# Mutations in a minibinder against a DUF2977 protein

Target, a DUF2977 domain-containing protein from Bacillota (possibly one domain of it): MKVLLNEQGYVVSYALEGDLLDAVEAAEPADLSHFEEHFTAYRVQDGVLVFDDAQAAAEQAEAAKTAYRQRRQTECFPVINRGRLWYDALTGEQLSELKTWYRAWLDGTNTQTIPEKPEWLT

Starting minibinder, 69 residues: SGNLVSIGGHDPRIRLPSGEISDVTFAIYADVERREVLEVSVKDNDSPEPLSEAEQRAVAQQIFEALVN

Computed backbone of the complex, before any changes:
């Protein structure tokens, strides 16, 4: 099979059939399904595709942070950005709870912590 | 007759039909002689919403042209 590598030597693209510009040759991996799912964590060593566990873990950690930020953008920021009339209707306690919830969303990326929404919040 | 290719890959900076730059994962089956994508799967890794079939085909065609030319 043919693979394209980035500057760090990890697979960026692969051809199961046909050819790719500037590709290198590699033996087909023993577990093709695993390769197709995780190819960005593979390198070529002596014509063989080799899985790099540390790279896969780093990629998974970054993907989890991205998903957390996307969820925050969908679930938190629209509430925070509702506008003055909505804020004027909040009690002081509700505003304090909202600020705590907002801070928890800002701080939670590395811990993957989804903060519990205040019960009054719709 | 045409030459067929079956390719998969990842492009961290592809321009979508919307004009936005996004990180995508793709699988493309194409006819190199006709220069045409046949079966495509394109996932926008920066968005929870899937691309439409038309958007996937447009992006896949762009990627195909870059990879086999």
């Amino acid at each position: 099979m043919k693979v394209l590598l980035n500057e760090q030597g990890y697979v960026v693209s692969y051809a199961l059939e046909g050819d790719l510009l500037d590709a290198v040759e590699a033996a087909e991996p023993a577990d093709l399904s695993h390769f197709e799912e995780h190819f960005t964590a593979y390198r070529v060593q002596d014509g063989v595709l080799v899985f790099d566990d540390a790279q896969a873990a780093a990629e998974q950690a970054e993907a989890a942070k991205t998903a957390y930020r996307q969820r925050r953008q969908t679930e938190c920021f629209p509430v925070i950005n509702r506008g003055r009339l909505w804020y004027d209707a909040l009690t002081g306690e509700q505003l304090s709870e909202l600020k705590t919830w907002y801070r928890a969303w800002l701080d939670g990326t590395n811990t993957q912590t989804i903060p519990e929404k205040p019960e009054w919040l719709t | 007759s045409g030459n067929l290719v079956s390719i998969g890959g990842h492009d961290p900076r592809i321009r979508l039909p919307s004009g936005e730059i996004s990180d995508v994962t793709f699988a493309i089956y194409a006819d190199v002689e006709r220069r045409e994508v046949l079966e495509v799967s394109v996932k926008d890794n920066d968005s929870p919403e899937p691309l439409s079939e038309a958007e996937q085909r447009a992006v896949a065609q762009q990627i195909f042209e870059a990879l086999v030319n």

The site centers on target strand residues Val12 to Glu17 and the following loop, Gly18 to Leu21. The binder's first strand pairs with this target strand through backbone hydrogen bonds. Target Phe39 and Thr40, in another loop, and Gln70, in a helix, offer further contacts.

All structures and effects on binding here are computed from a model's assessment of the interface, not measured. Each trial mutates the best design so far, called the template.

## Trial 1: Gly8Arg

Q: What does Gly8Arg do in the binder's first strand?

A: It is predicted to be severely damaging. Gly8 makes a backbone hydrogen bond with target Tyr14, whereas the variant cannot be placed reliably on the target. The contacts do not explain why arginine fares badly in this template.

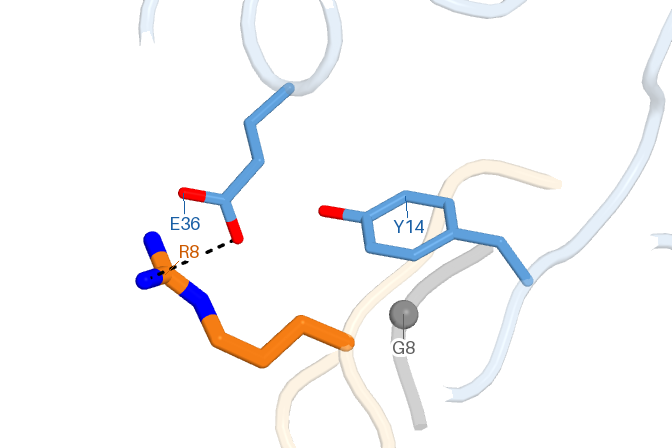
Gly8Arg, with the old side chain in gray, the new one in orange, and target Tyr14 and Glu36 in blue. In every panel, a dashed line is a polar contact in that particular model; the text goes by what most predictions agree on, which may be fewer bonds.

## Trial 2: Ser6Tyr, Thr25Tyr, Phe26His

Q: How do these three strand mutations fare together?

A: They are computed to be strongly unfavorable, leaving the binding mode uncertain. In the template, Ser6 pairs with the backbone of target Leu16 and Glu17, Phe26 grazes target Ser13, and Thr25 has no consistent target partner. No single mutation can be blamed.

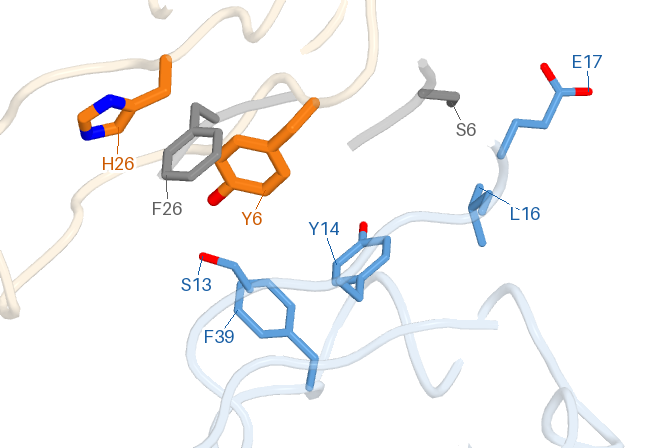
Ser6Tyr and Phe26His overlaid on the template's pose, with target Ser13, Tyr14, Leu16, Glu17 and Phe39.

## Trial 3: Tyr29Asn

Q: What follows from Tyr29Asn in the binder's fourth strand?

A: Heavy damage is predicted, and no dependable complex emerges. Tyr29 only brushes target Glu17, so its ring may matter more for supporting the binder's own fold.

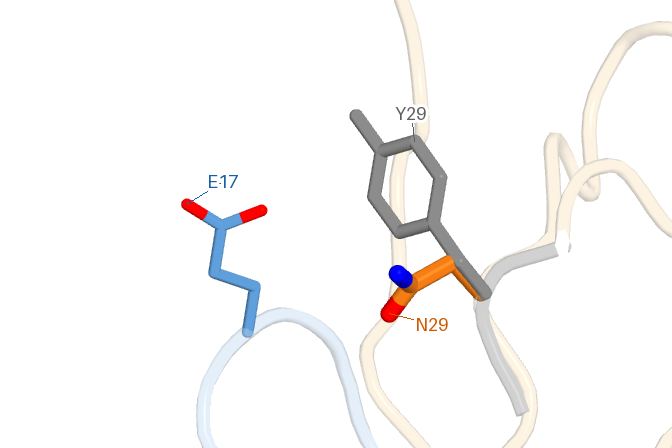
Tyr29Asn overlaid on the template's pose, with target Glu17.

## Trial 4: Ser6Ile, Ile7Val, Pro48Ser

Q: What if two first-strand mutations accompany one in a loop?

A: The set is computed to be unfavorable, and its placement is doubtful. Beside the backbone pairing at Ser6, binder Ile7 rests against target Tyr14, Ala15 and Leu20, while binder Pro48 meets target Gln70. Valine and serine could reduce that packing, but the three effects are not separated.

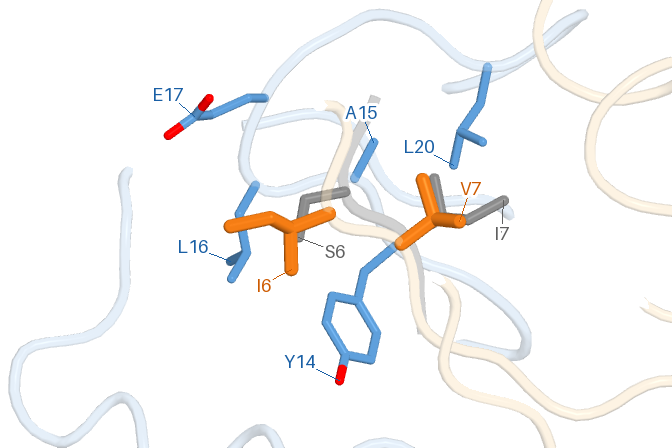
Ser6Ile and Ile7Val with target Tyr14, Ala15, Leu16, Glu17 and Leu20.

## Trial 5: Ala66Arg

Q: How does Ala66Arg in the binder's helix compare?

A: It is predicted to be advantageous and enters the template. Both alanine and arginine make only glancing contact with target Leu21, so the contacts leave the gain unexplained.

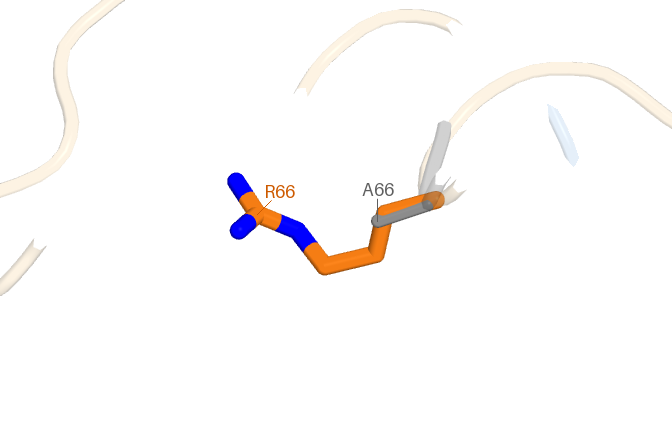
Ala66Arg, with no target residue close enough to be drawn.

## Trial 6: Ile7Glu

Q: What happens when binder Ile7 becomes glutamate?

A: The mutation is computed to be highly unfavorable. Ile7 lies against target Leu20, and the variant has no trustworthy placement. Burying a charge against this nonpolar side chain is probably costly.

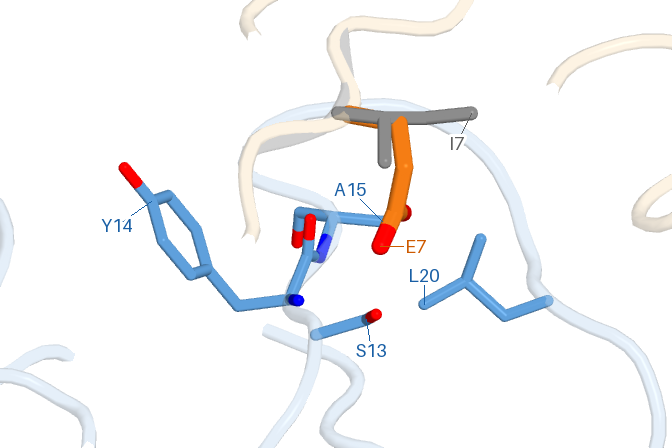
Ile7Glu overlaid on the template's pose, with target Ser13, Tyr14, Ala15 and Leu20.

## Trial 7: Leu67Tyr

Q: What is the effect of Leu67Tyr in the binder's helix?

A: It is predicted to be very damaging. Leu67 forms a backbone hydrogen bond with target Leu21, while the tyrosine variant's position is unresolved. The larger ring may not fit where the backbones approach so closely.

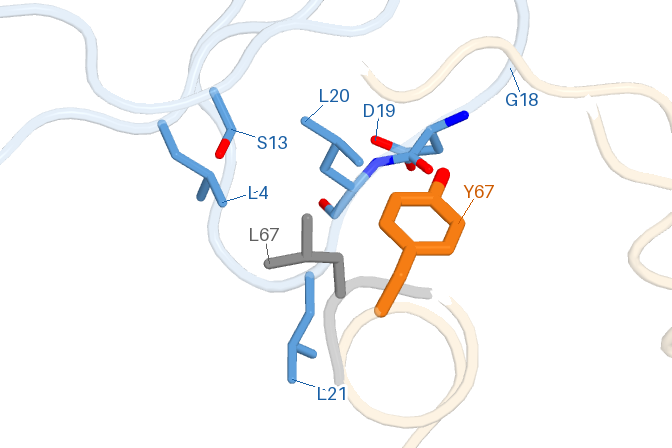
Leu67Tyr overlaid on the template's pose, with target Leu4, Ser13, Gly18, Asp19, Leu20 and Leu21.

## Trial 8: His10Arg

Q: How does His10Arg fare in the binder's first strand?

A: This mutation is computed to be favorable and is carried forward. Both residues hydrogen-bond through the backbone to target Val12 and lean on target Phe39 and Thr40. With the partners unchanged, one inference is that the long, flexible arginine fits this surface better.

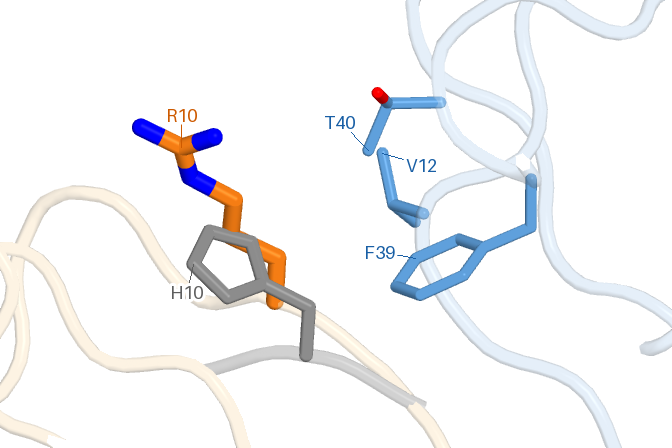
His10Arg with target Val12, Phe39 and Thr40.

## Trial 9: Val5Arg

Q: What does arginine do in place of binder Val5?

A: It is predicted to be severely damaging, with no reliable arrangement of the complex. Val5 sits against target Gly18. Glycine leaves the backbone exposed, and a compact valine may nestle there more easily than a long, charged side chain.

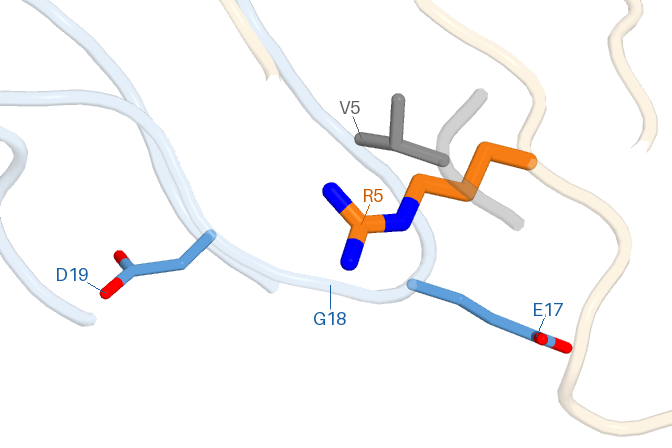
Val5Arg with target Glu17, Gly18 and Asp19.

## Trial 10: Leu4Pro

Q: What comes of Leu4Pro, early in the binder's first strand?

A: Proline is predicted to be tolerated, and the template keeps leucine. Binder Leu4 skims target Glu17 and Gly18, whereas proline settles against Glu17 without a clear benefit.

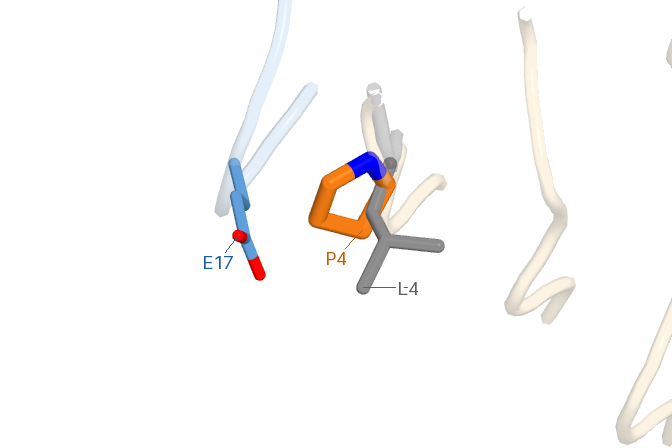
Leu4Pro with target Glu17.

## Trial 11: Ser47Asn

Q: How does the binder loop mutation Ser47Asn compare?

A: It is computed to be neutral and is not kept. Serine's faint contact with target Gln70 disappears with asparagine, suggesting that it contributes little.

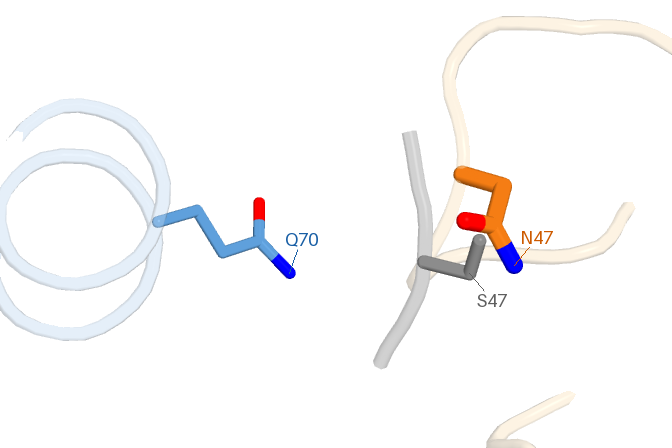
Ser47Asn with target Gln70.

## Trial 12: Leu4Ile

Q: What if binder Leu4 becomes isoleucine?

A: The prediction is essentially unchanged, so the template stands. Isoleucine contacts target Glu17 more fully than leucine does, but extra packing here seems to count for little.

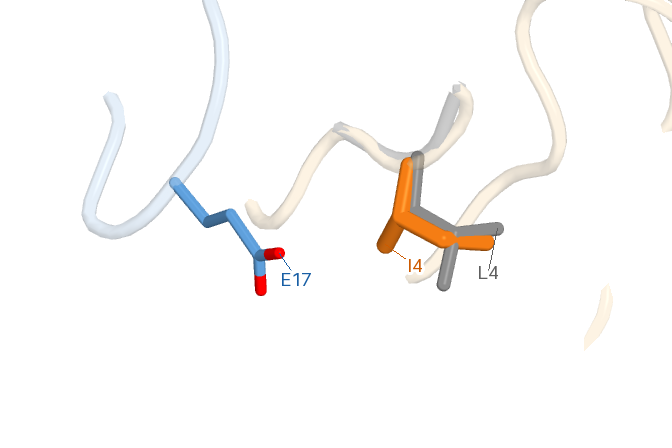
Leu4Ile with target Glu17.

## Trial 13: Val5Ala, Gly9Glu, Phe26Ser

Q: What do these mutations in the binder's first and fourth strands do?

A: Together they are computed to be strongly unfavorable, and the new contacts are uncertain. In the template, Val5 meets target Gly18, Phe26 grazes target Ser13, and Gly9 lightly touches target Val12, Ser13, Tyr14 and Phe39. Glutamate could crowd that space, or either smaller side chain could weaken packing.

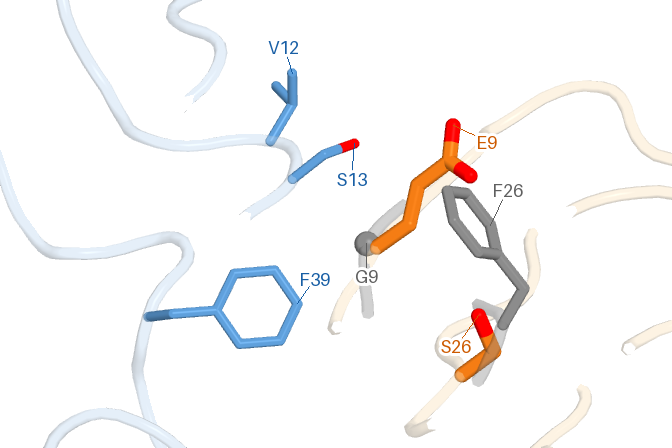
Gly9Glu and Phe26Ser with target Val12, Ser13 and Phe39.

## Trial 14: Ser47Leu

Q: How does a nonpolar leucine fare in place of binder Ser47?

A: It is predicted to be tolerated but is not adopted. Like serine, leucine only brushes target Gln70, consistent with a peripheral position.

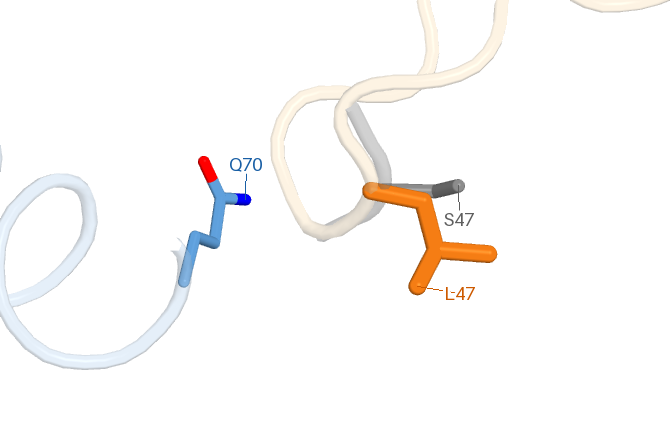
Ser47Leu with target Gln70.

## Trial 15: Ser6Glu, Arg10Ala, Val68Lys

Q: What results from these three changes in the binder's charge?

A: The combination is predicted to be highly damaging, with no credible placement. Glu6 might repel target Glu17, which Ser6 contacts, and Ala10 would probably lose arginine's packing against target Phe39 and Thr40. Binder Val68 only skims target Asp19 and Leu20, though its mutation may also contribute.

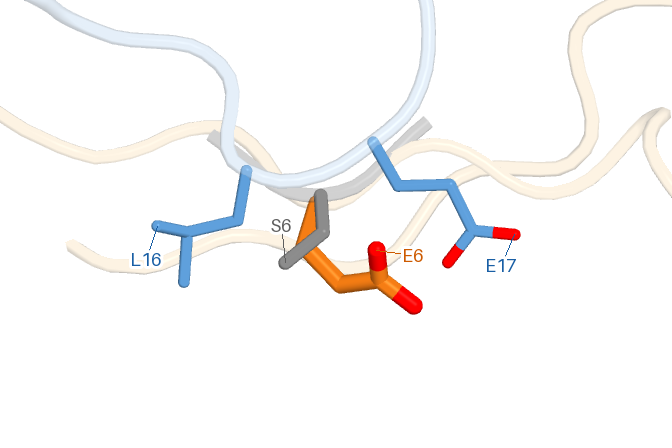
Ser6Glu overlaid on the template's pose, with target Leu16 and Glu17.

## Trial 16: Arg10Tyr

Q: What happens when binder Arg10 becomes tyrosine?

A: Tyrosine is computed to be unfavorable, so arginine stays. The backbone bond to target Val12 and the packing against target Phe39 and Thr40 persist. Flexibility or positive charge may favor arginine, but the contacts alone cannot say.

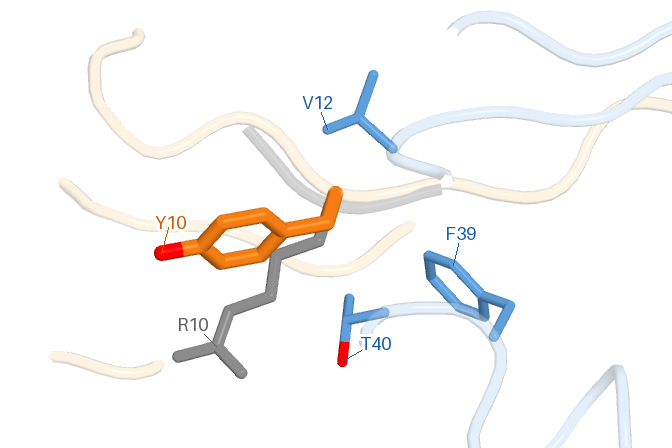
Arg10Tyr with target Val12, Phe39 and Thr40.

## Trial 17: Leu4Tyr, Ser6Arg, Gly8Phe

Q: How do three larger side chains fare on the binder's first strand?

A: They are predicted to be advantageous, and all join the template. Phe8 keeps the backbone bond to target Tyr14 and adds packing against target Tyr14 and Leu16. Arg6 retains the backbone pairing but loses serine's packing against target Glu17, while Tyr4 stays peripheral. Binder Leu67 also gains contact with target Leu20. Covering more nonpolar surface plausibly helps, although no mutation is isolated.

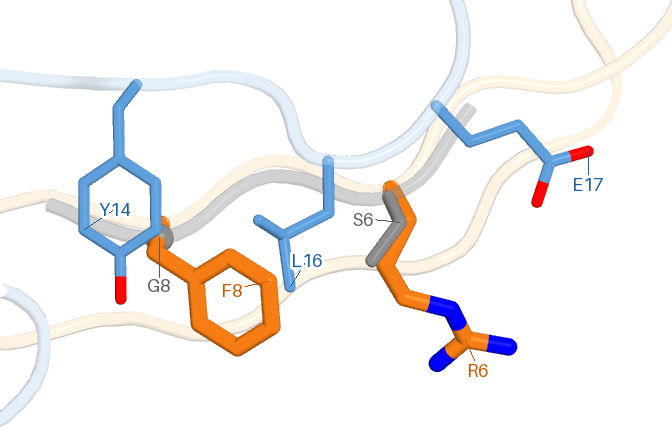
Ser6Arg and Gly8Phe with target Tyr14, Leu16 and Glu17.

## Trial 18: Phe8Arg

Q: What does arginine do at binder position 8 in this template?

A: Phe8Arg is predicted to be tolerated, and the template keeps phenylalanine. Arginine preserves the backbone bond and the packing against target Tyr14 and Leu16, and adds a salt bridge to target Glu36. Binder Arg6 gains packing against target Leu16, while binder Leu67 loses it against target Leu20. The contrast with trial 1 suggests that arginine's effect here depends on the rest of the binder.

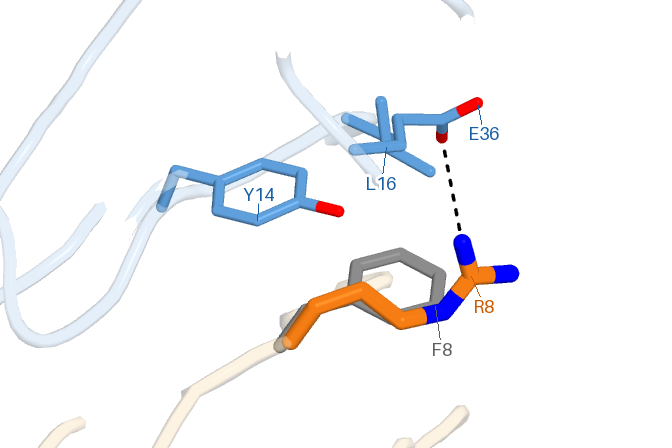
Phe8Arg with target Tyr14, Leu16 and Glu36.

## The final design

The best design is that of trial 17, carrying Leu4Tyr, Ser6Arg, Gly8Phe, His10Arg and Ala66Arg. It is computed to be far more favorable than the start, with a confidently modelled interface.

Final sequence: SGNYVRIFGRDPRIRLPSGEISDVTFAIYADVERREVLEVSVKDNDSPEPLSEAEQRAVAQQIFERLVN

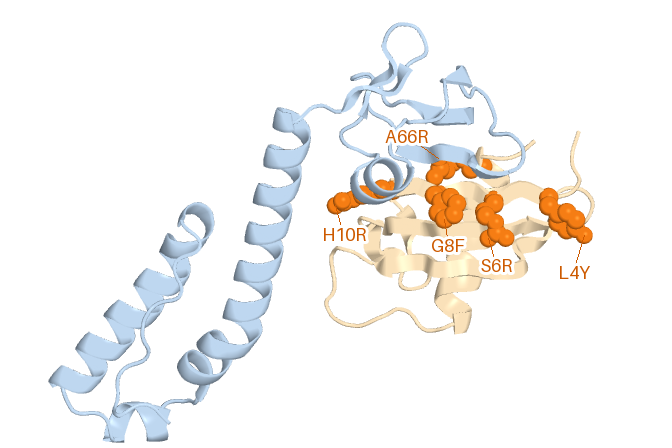
The final complex, with the target pale blue, the binder pale orange and side chains that differ from the start as orange spheres.

## What this target wants from a binder

The predictions favor a binder strand whose positions 6, 8 and 10 pair with the target backbone at Val12, Tyr14, Leu16 and Glu17. Along it, they favor compact Val5 against target Gly18, nonpolar Ile7 against target Ala15 and Leu20, and Arg10, over histidine or tyrosine, against target Phe39 and Thr40. In the final background, either phenylalanine or arginine at position 8 covers target Tyr14 and Leu16. Beyond the strand, binder Leu67 holds target Leu20 and Leu21, binder Pro48 meets target Gln70, and arginine is preferred to alanine at 66.

Binder positions 4 and 47 accept varied side chains. The predictions argue against arginine at 5, glutamate at 7, tyrosine at 67 and asparagine at 29, even though Tyr29 hardly reaches the target.